# Reading the interface between a minibinder and an archaeal PDZ protein

The target, a PDZ domain-containing protein from Archaea: MDLQGRVVAINTATIPYAEGIGFAIPINAALGISRQILEHGHVQRPWLGVAGYDVDRRVASYYGIASRQGVFLAEVSAKSPAEIAGLQVGDVITTLGGRPLAGVADLVDALRERAIGDAVDIEAERRGQKIRIKATLASRPF

The starting minibinder, 75 residues long: SSELDQLFKKNIKEMKALEKEFNEKYPDLDFYLYGGGKPGPEYAEVYTPQVQEFYEKAKEISKQFRKEMDEIFDQ

In silico complex, binder last:
């Protein structure tokens, strides 16, 4: 047993997750987190600054969304990379950095593969139209 | 429907309140949810009792959100 419970969880490769959601984190992501703690004293994560939901067919019908998959944005944080890049509430993100997104889990995974300061191309749907924007990822403010 | 709009706003508000509560209580940790009531994988990477408590509360909020959404569309 090391000095922190985080190492014990990594050794099991089993990570508690929201009910109804399976195993969430591959071992390579867990090892990267250990290195960040050693180097920075905490985990630093790239941040886009959105809160969203998996596209639901019923919700898509209600809002006139053509995309069958993606992340429906319900909030864009002030002064976030998303706001600076021009993302808006009601947009549906369908691709980040060339990676298709089925939902929020895919968005989180795609962001974890990035570094703070990375410029990423984002494809989204807005009012039935495909848009492309570029966002520069940042650290999440305090 | 305005009912659906209000449900999204309520869920966002509840999740942000949970983040604020835990970030104030445990300032050395970074509690953040991307919405939909799903805790992000980054929270699974820190397995303290505080992180587990955060996950369990987020799961309950998400469960209620899904139930209310189903009621809006199924009723």
């Amino acid at each position: 047993m090391d000095l922190q419970g985080r190492v014990v969880a990594i050794n099991t490769a089993t990570i508690p997750y929201a009910e109804g959601i399976g195993f969430a984190i591959p071992i390579n992501a867990a090892l990267g987190i250990s290195r960040q703690i050693l180097e920075h004293g905490h985990v630093q994560r790239p941040w886009l600054g959105v809160a969203g939901y998996d596209v639901d067919r019923r919700v898509a019908s209600y809002y006139g969304i053509a995309s069958r998959q993606g992340v429906f944005l319900a909030e864009v944080s002030a002064k976030s990379p998303a706001e600076i890049a021009g993302l808006q509430v009601g947009d549906v993100i369908t691709t980040l950095g060339g990676r298709p997104l089925a939902g929020v889990a895919d968005l989180v995974d795609a962001l974890r593969e990035r570094a703070i300061g990375d410029a990423v191309d984002i494809e989204a749907e807005r009012r039935g139209q495909k848009i492309r924007i570029k966002a520069t990822l940042a650290s999440r403010p305090f | 429907s305005s009912e659906l709009d209000q449900l999204f706003k309520k869920n966002i508000k509840e999740m942000k309140a949970l983040e604020k509560e835990f970030n104030e209580k445990y300032p050395d940790l970074d509690f953040y949810l991307y919405g939909g009531g799903k805790p992000g994988p980054e929270y699974a990477e820190v397995y303290t009792p505080q992180v587990q408590e955060f996950y369990e509360k987020a799961k309950e909020i998400s469960k209620q959100f899904r139930k209310e959404m189903d009621e809006i569309f199924d009723q």

The binder's two helices cover a largely nonpolar patch around target Tyr53, Val59 and Tyr63. The long loop between them pairs with the backbone of target Gly52 and brings acidic side chains to target Arg45, Arg112 and Arg140.

Every verdict on binding comes from a predicted score, and the structures too are computed rather than measured. Each candidate adds mutations to the baseline, the best binder so far.

## The helices and the acidic loop

What happens with F8Q+K16I+V46W, two mutations in helix 1 and one in the loop?

Result: Predicted binding is reduced. Binder Phe8 rests against target Tyr53, Val59 and Phe72; glutamine adds hydrogen bonds but loses the latter two contacts. Binder Ile16 cannot keep the salt bridge to target Glu75. Either loss may outweigh the tryptophan's new contact with target Leu31.

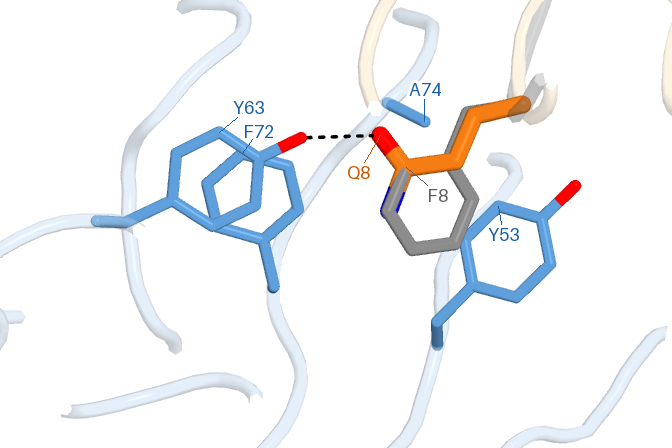
F8Q near target Tyr53, Tyr63 and Phe72, with the old side chain gray, the new one orange and target residues blue. Here and below, any dashes link polar atoms that lie close in one sampled model; some don't hold up in repeat predictions, and the text doesn't count them.

How does K16G+F65N fare, with one mutation in each helix?

Result: It is inferior by the score. The bridge to target Glu75 disappears, binder Asn65 only grazes target Tyr53 where phenylalanine packed, and the binder sits differently. Glycine may also loosen helix 1.

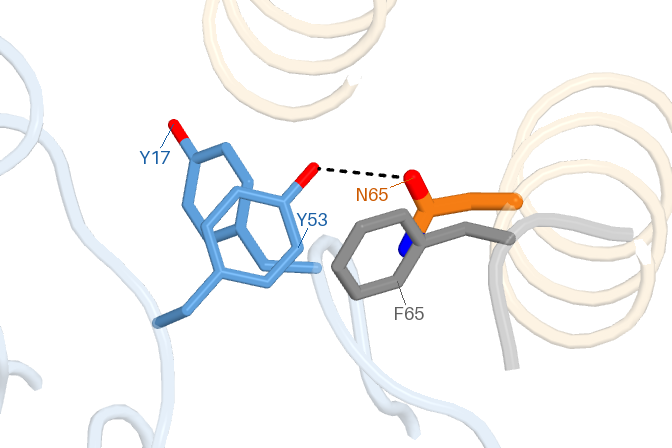
F65N beside target Tyr17 and Tyr53.

What about N23W+E45K+F73D, spanning helix 1, the loop and helix 2?

Result: Predicted affinity falls sharply. No reliable pose emerges, so only the old contacts offer clues. Binder Glu45 pairs with target Arg45 and Arg112, which would probably repel lysine, while binder Phe73 covers target Arg58 and Val59 with a surface aspartate lacks.

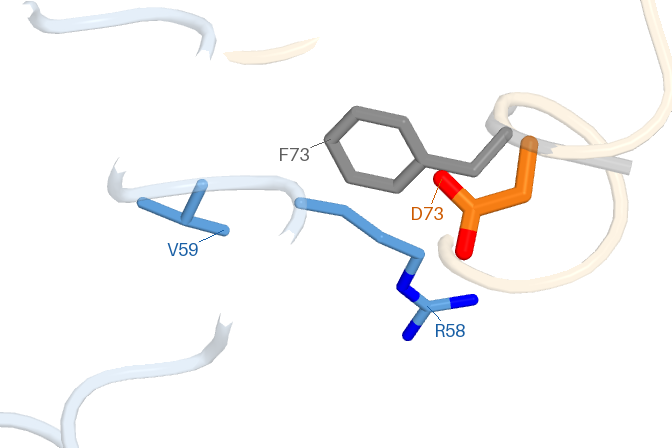
F73D overlaid on the baseline pose, with target Arg58 and Val59.

Does N11S+A44L, in helix 1 and the loop, make a difference?

Result: The pair is expected to hurt. Binder Ser11 keeps asparagine's hydrogen bond to target Tyr53 but loses its packing, perhaps through shorter reach. Binder Leu44, like the alanine it replaces, hardly meets the target.

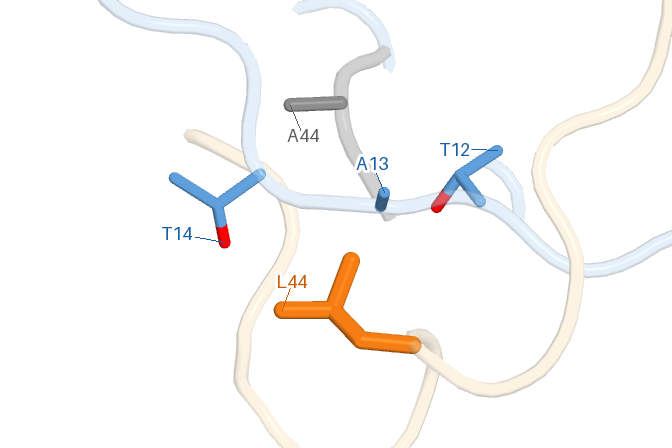
A44L near target Thr12, Ala13 and Thr14.

What if helix 1 and the loop each get a smaller residue, through F8G+P39A?

Result: This is predicted to diminish binding. Glycine gives up nearly all of the ring's contact with target Tyr53, Val59 and Phe72, and suits helices poorly. Binder position 39 makes no lasting contact either way, so F8G is the likelier cause.

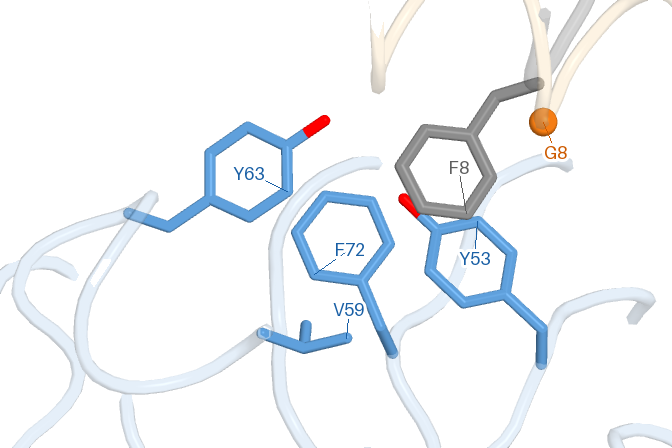
F8G among target Tyr53, Val59, Tyr63 and Phe72.

And L4F+E42Q, which enlarges a helix 1 residue and neutralizes a loop charge?

Result: The candidate is far inferior by the score, and cannot be placed with confidence. Binder Leu4 nestles among target Val59, Tyr62 and Tyr63, where a rigid ring might not fit. Binder Glu42 lies against target Arg45, and its replacement may contribute too.

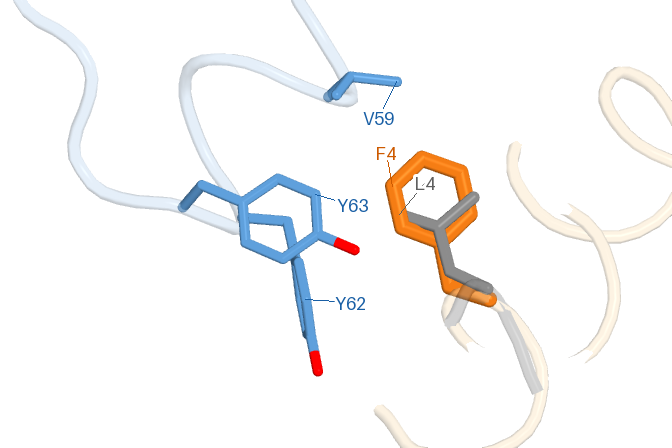
L4F overlaid on the baseline pose, with target Val59, Tyr62 and Tyr63.

## The middle of the loop

How does the loop respond to Y32A+K38R+P41R?

Result: Predicted binding is essentially unchanged. Binder positions 32 and 41 lose their packing against target Arg140 and Val108, and position 38 trades a salt bridge with target Asp54 for contact with Ala105. A new bridge from binder Glu19 to target Arg140 may compensate.

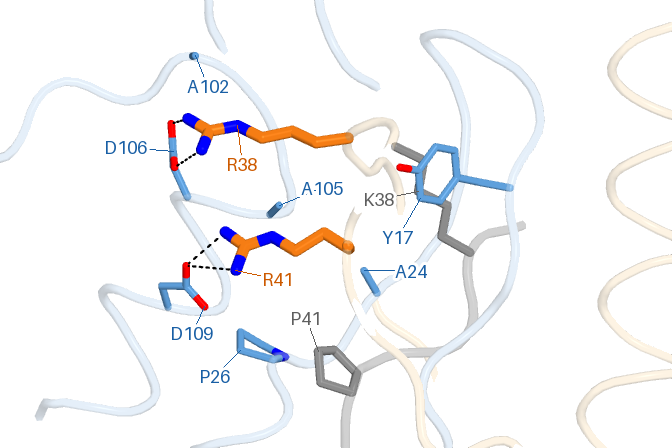
K38R and P41R near target Ala105, Asp106 and Asp109.

What does Y32T+E42L do in the same stretch?

Result: Predicted affinity holds level. Binder Thr32 hydrogen-bonds to target Arg140 in place of tyrosine's packing, and binder Leu42 lets go of target Arg45. Neither original side chain seems essential, and the starting design remains the baseline.

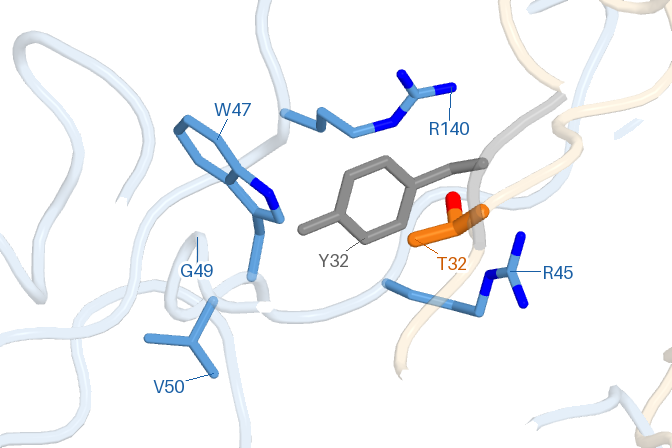
Y32T with target Arg45, Trp47 and Arg140.

## Helix 1 against the target's strands

What follows from trimming two helix 1 side chains with I12A+N23S?

Result: Predicted affinity falls. Binder Ile12 spans target Tyr53, Ala74 and Glu75, whereas alanine only brushes the tyrosine. Binder position 23 has no stable contact before or after, which points to lost packing at position 12.

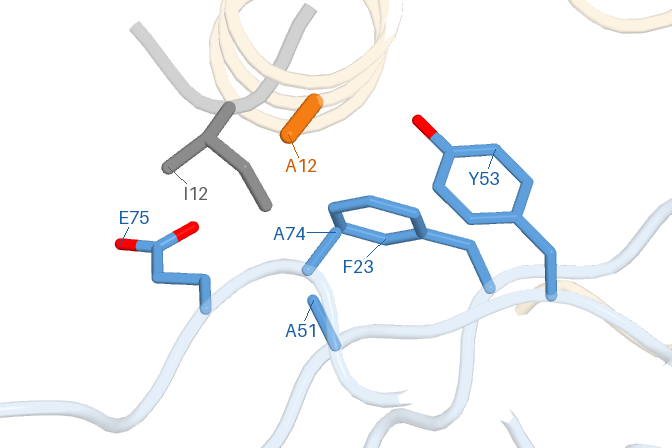
I12A facing target Tyr53, Ala74 and Glu75.

Where does I12M+E42Y lead?

Result: Predicted binding is improved, and this candidate becomes the baseline. Binder Met12 reaches target Ala51, keeps Tyr53 and Ala74, and adds a backbone hydrogen bond with that tyrosine. Binder Tyr42 finds no steady partner, so flexible methionine fitting the strand surface is the likelier explanation, though the shifted pose also pairs binder Glu19 with target Arg140.

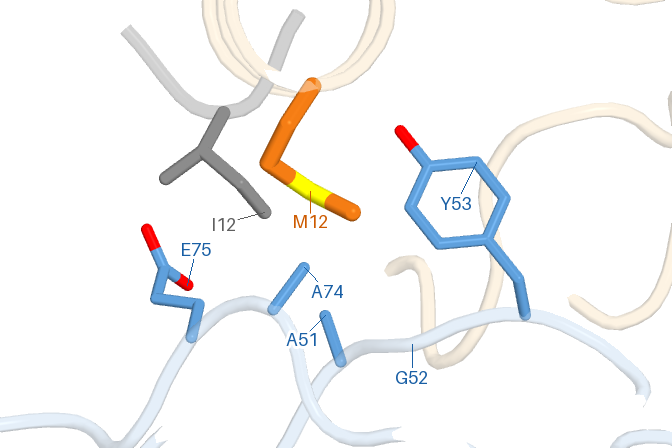
I12M facing target Ala51, Tyr53 and Ala74.

What of the neighboring mutations N11S+M12F?

Result: They are predicted to diminish binding. Binder Ser11 again loses packing against target Tyr53. Binder Phe12 lies on target Ala74 and Glu75, without methionine's packing against Ala51 and Tyr53. The ring may fit less well, but N11S could account for the drop alone.

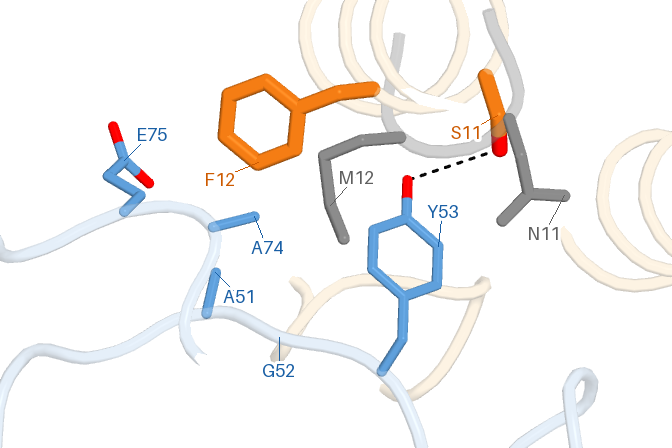
M12F and N11S beside target Ala51, Tyr53, Ala74 and Glu75.

## Helix 2 and the loop

How does K38N+S62D+M69L compare, with one loop mutation and two in helix 2?

Result: It is superior by the score, and all three mutations join the baseline. Binder Asn38 exchanges lysine's bridge to target Asp54 for packing against Val104 and Ala105. Binder Leu69 keeps contact with target Val59, while binder Asp62 stays off the interface. Binder Gly36 loses a backbone hydrogen bond, but Tyr34 and Pro41 gain packing, so a better-seated loop may be responsible.

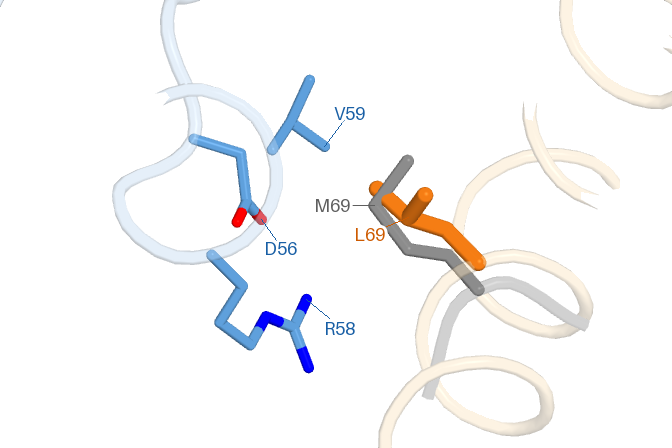
M69L near target Asp56, Arg58 and Val59.

What if methionine returns alongside a helix 1 mutation, in N23H+L69M?

Result: Predicted binding is reduced. Binder Met69 only skims target Val59, and binder Phe8 loses that residue too. Binder position 23 stays marginal. Leucine may seat this patch better than methionine, although the two mutations cannot be separated.

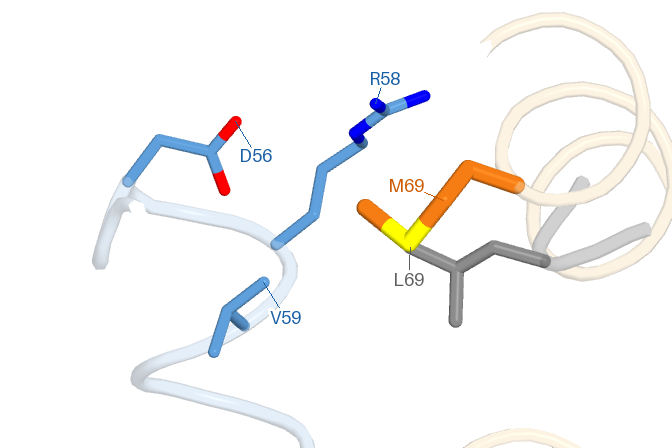
L69M near target Asp56, Arg58 and Val59.

## Around the target's arginines

What comes of D30W+P39V+E45D, all in the loop?

Result: Predicted affinity stays about the same, and the baseline stands. Binder Trp30 replaces a salt bridge to target Arg140 with packing against Trp47, Arg140 and Phe142, apparently an even trade. Binder Asp45 preserves the bridge to target Arg45, and binder Val39 remains peripheral.

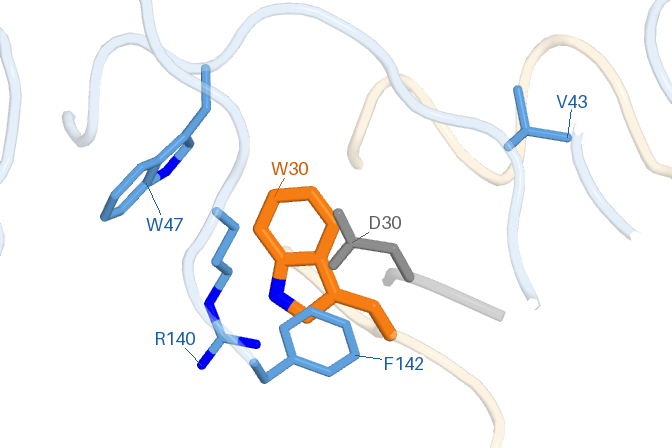
D30W among target Trp47, Arg140 and Phe142.

How about E45D+Y47I+L69E, which adds a charge to helix 2?

Result: Predicted binding is about unchanged, so nothing carries forward. Binder Asp45 again pairs with target Arg45, while binder Ile47 loses tyrosine's contact with target Ile25. Binder Glu69 leaves target Val59 for a salt bridge with Arg58, suggesting that charge pairing can substitute for packing here.

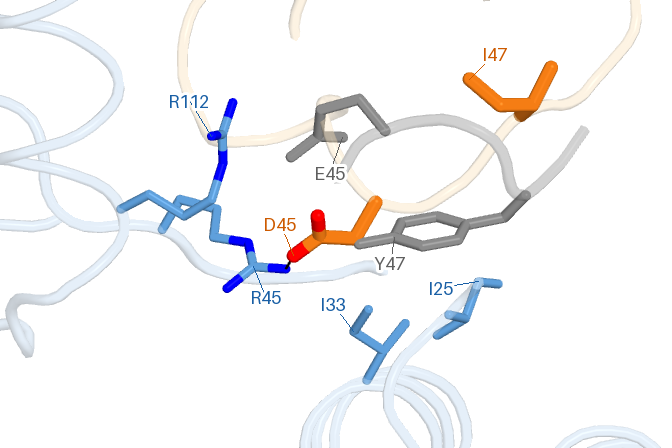
Y47I and E45D with target Ile25, Ile33, Arg45 and Arg112.

What is the effect of S2Y+F31Y+E45R, at the amino terminus and in the loop?

Result: The combination is expected to hurt badly. Arginine at binder position 45 loses the bridge to target Arg45, plausibly through repulsion. Binder Tyr31 and Asp30 lose their bonds to target Arg140, and binder Tyr2 holds no contact. Charge reversal is the leading suspect, though it is never tested alone.

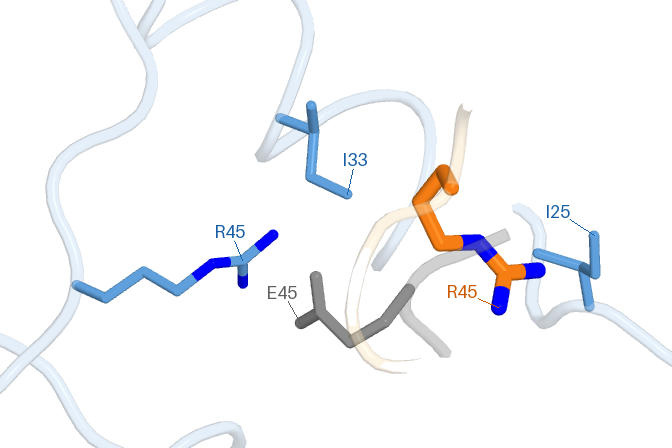
E45R near target Ile25, Ile33 and Arg45.

## The whole interface

The best design carries I12M+K38N+E42Y+S62D+M69L. It is far superior to the start by the score, and its interface is confidently predicted.

Its sequence: SSELDQLFKKNMKEMKALEKEFNEKYPDLDFYLYGGGNPGPYYAEVYTPQVQEFYEKAKEIDKQFRKELDEIFDQ

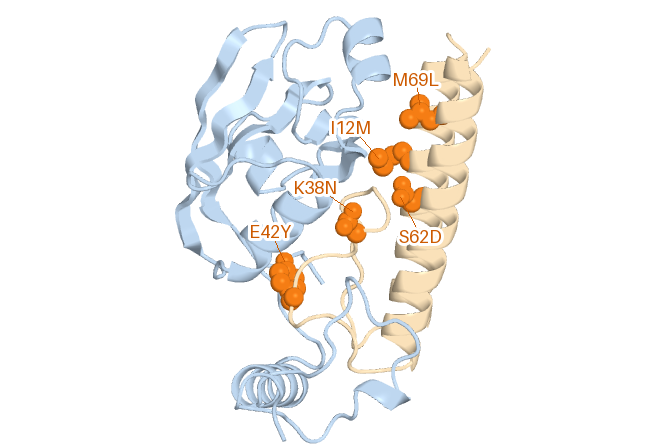
The final complex, with the target pale blue, the binder pale orange and side chains that differ from the start as orange spheres.

So what does this target want? Because mutations come in groups, each preference is an inference. On the binder's helices, the predictions favor fitted nonpolar side chains around target Tyr53 and Val59: Leu4, Phe8, Met12, Phe65 and Phe73. They also favor keeping binder Asn11 against target Tyr53 and binder Lys16 paired with target Glu75. Binder position 69 accepts either leucine for packing or glutamate for a salt bridge.

In the modelled loop, binder Tyr34 pairs with the backbone of target Gly52, and binder Asn38 and Pro41 lie along the target helix from Val104 to Arg112. The predictions favor an acid at binder position 45, either glutamate or aspartate, while positions 30, 32 and 42 allow some variety. They disfavor a positive charge at binder position 45, small or polar replacements for the helical phenylalanines, alanine at 12 and, more tentatively, aromatic rings at 4 or 12.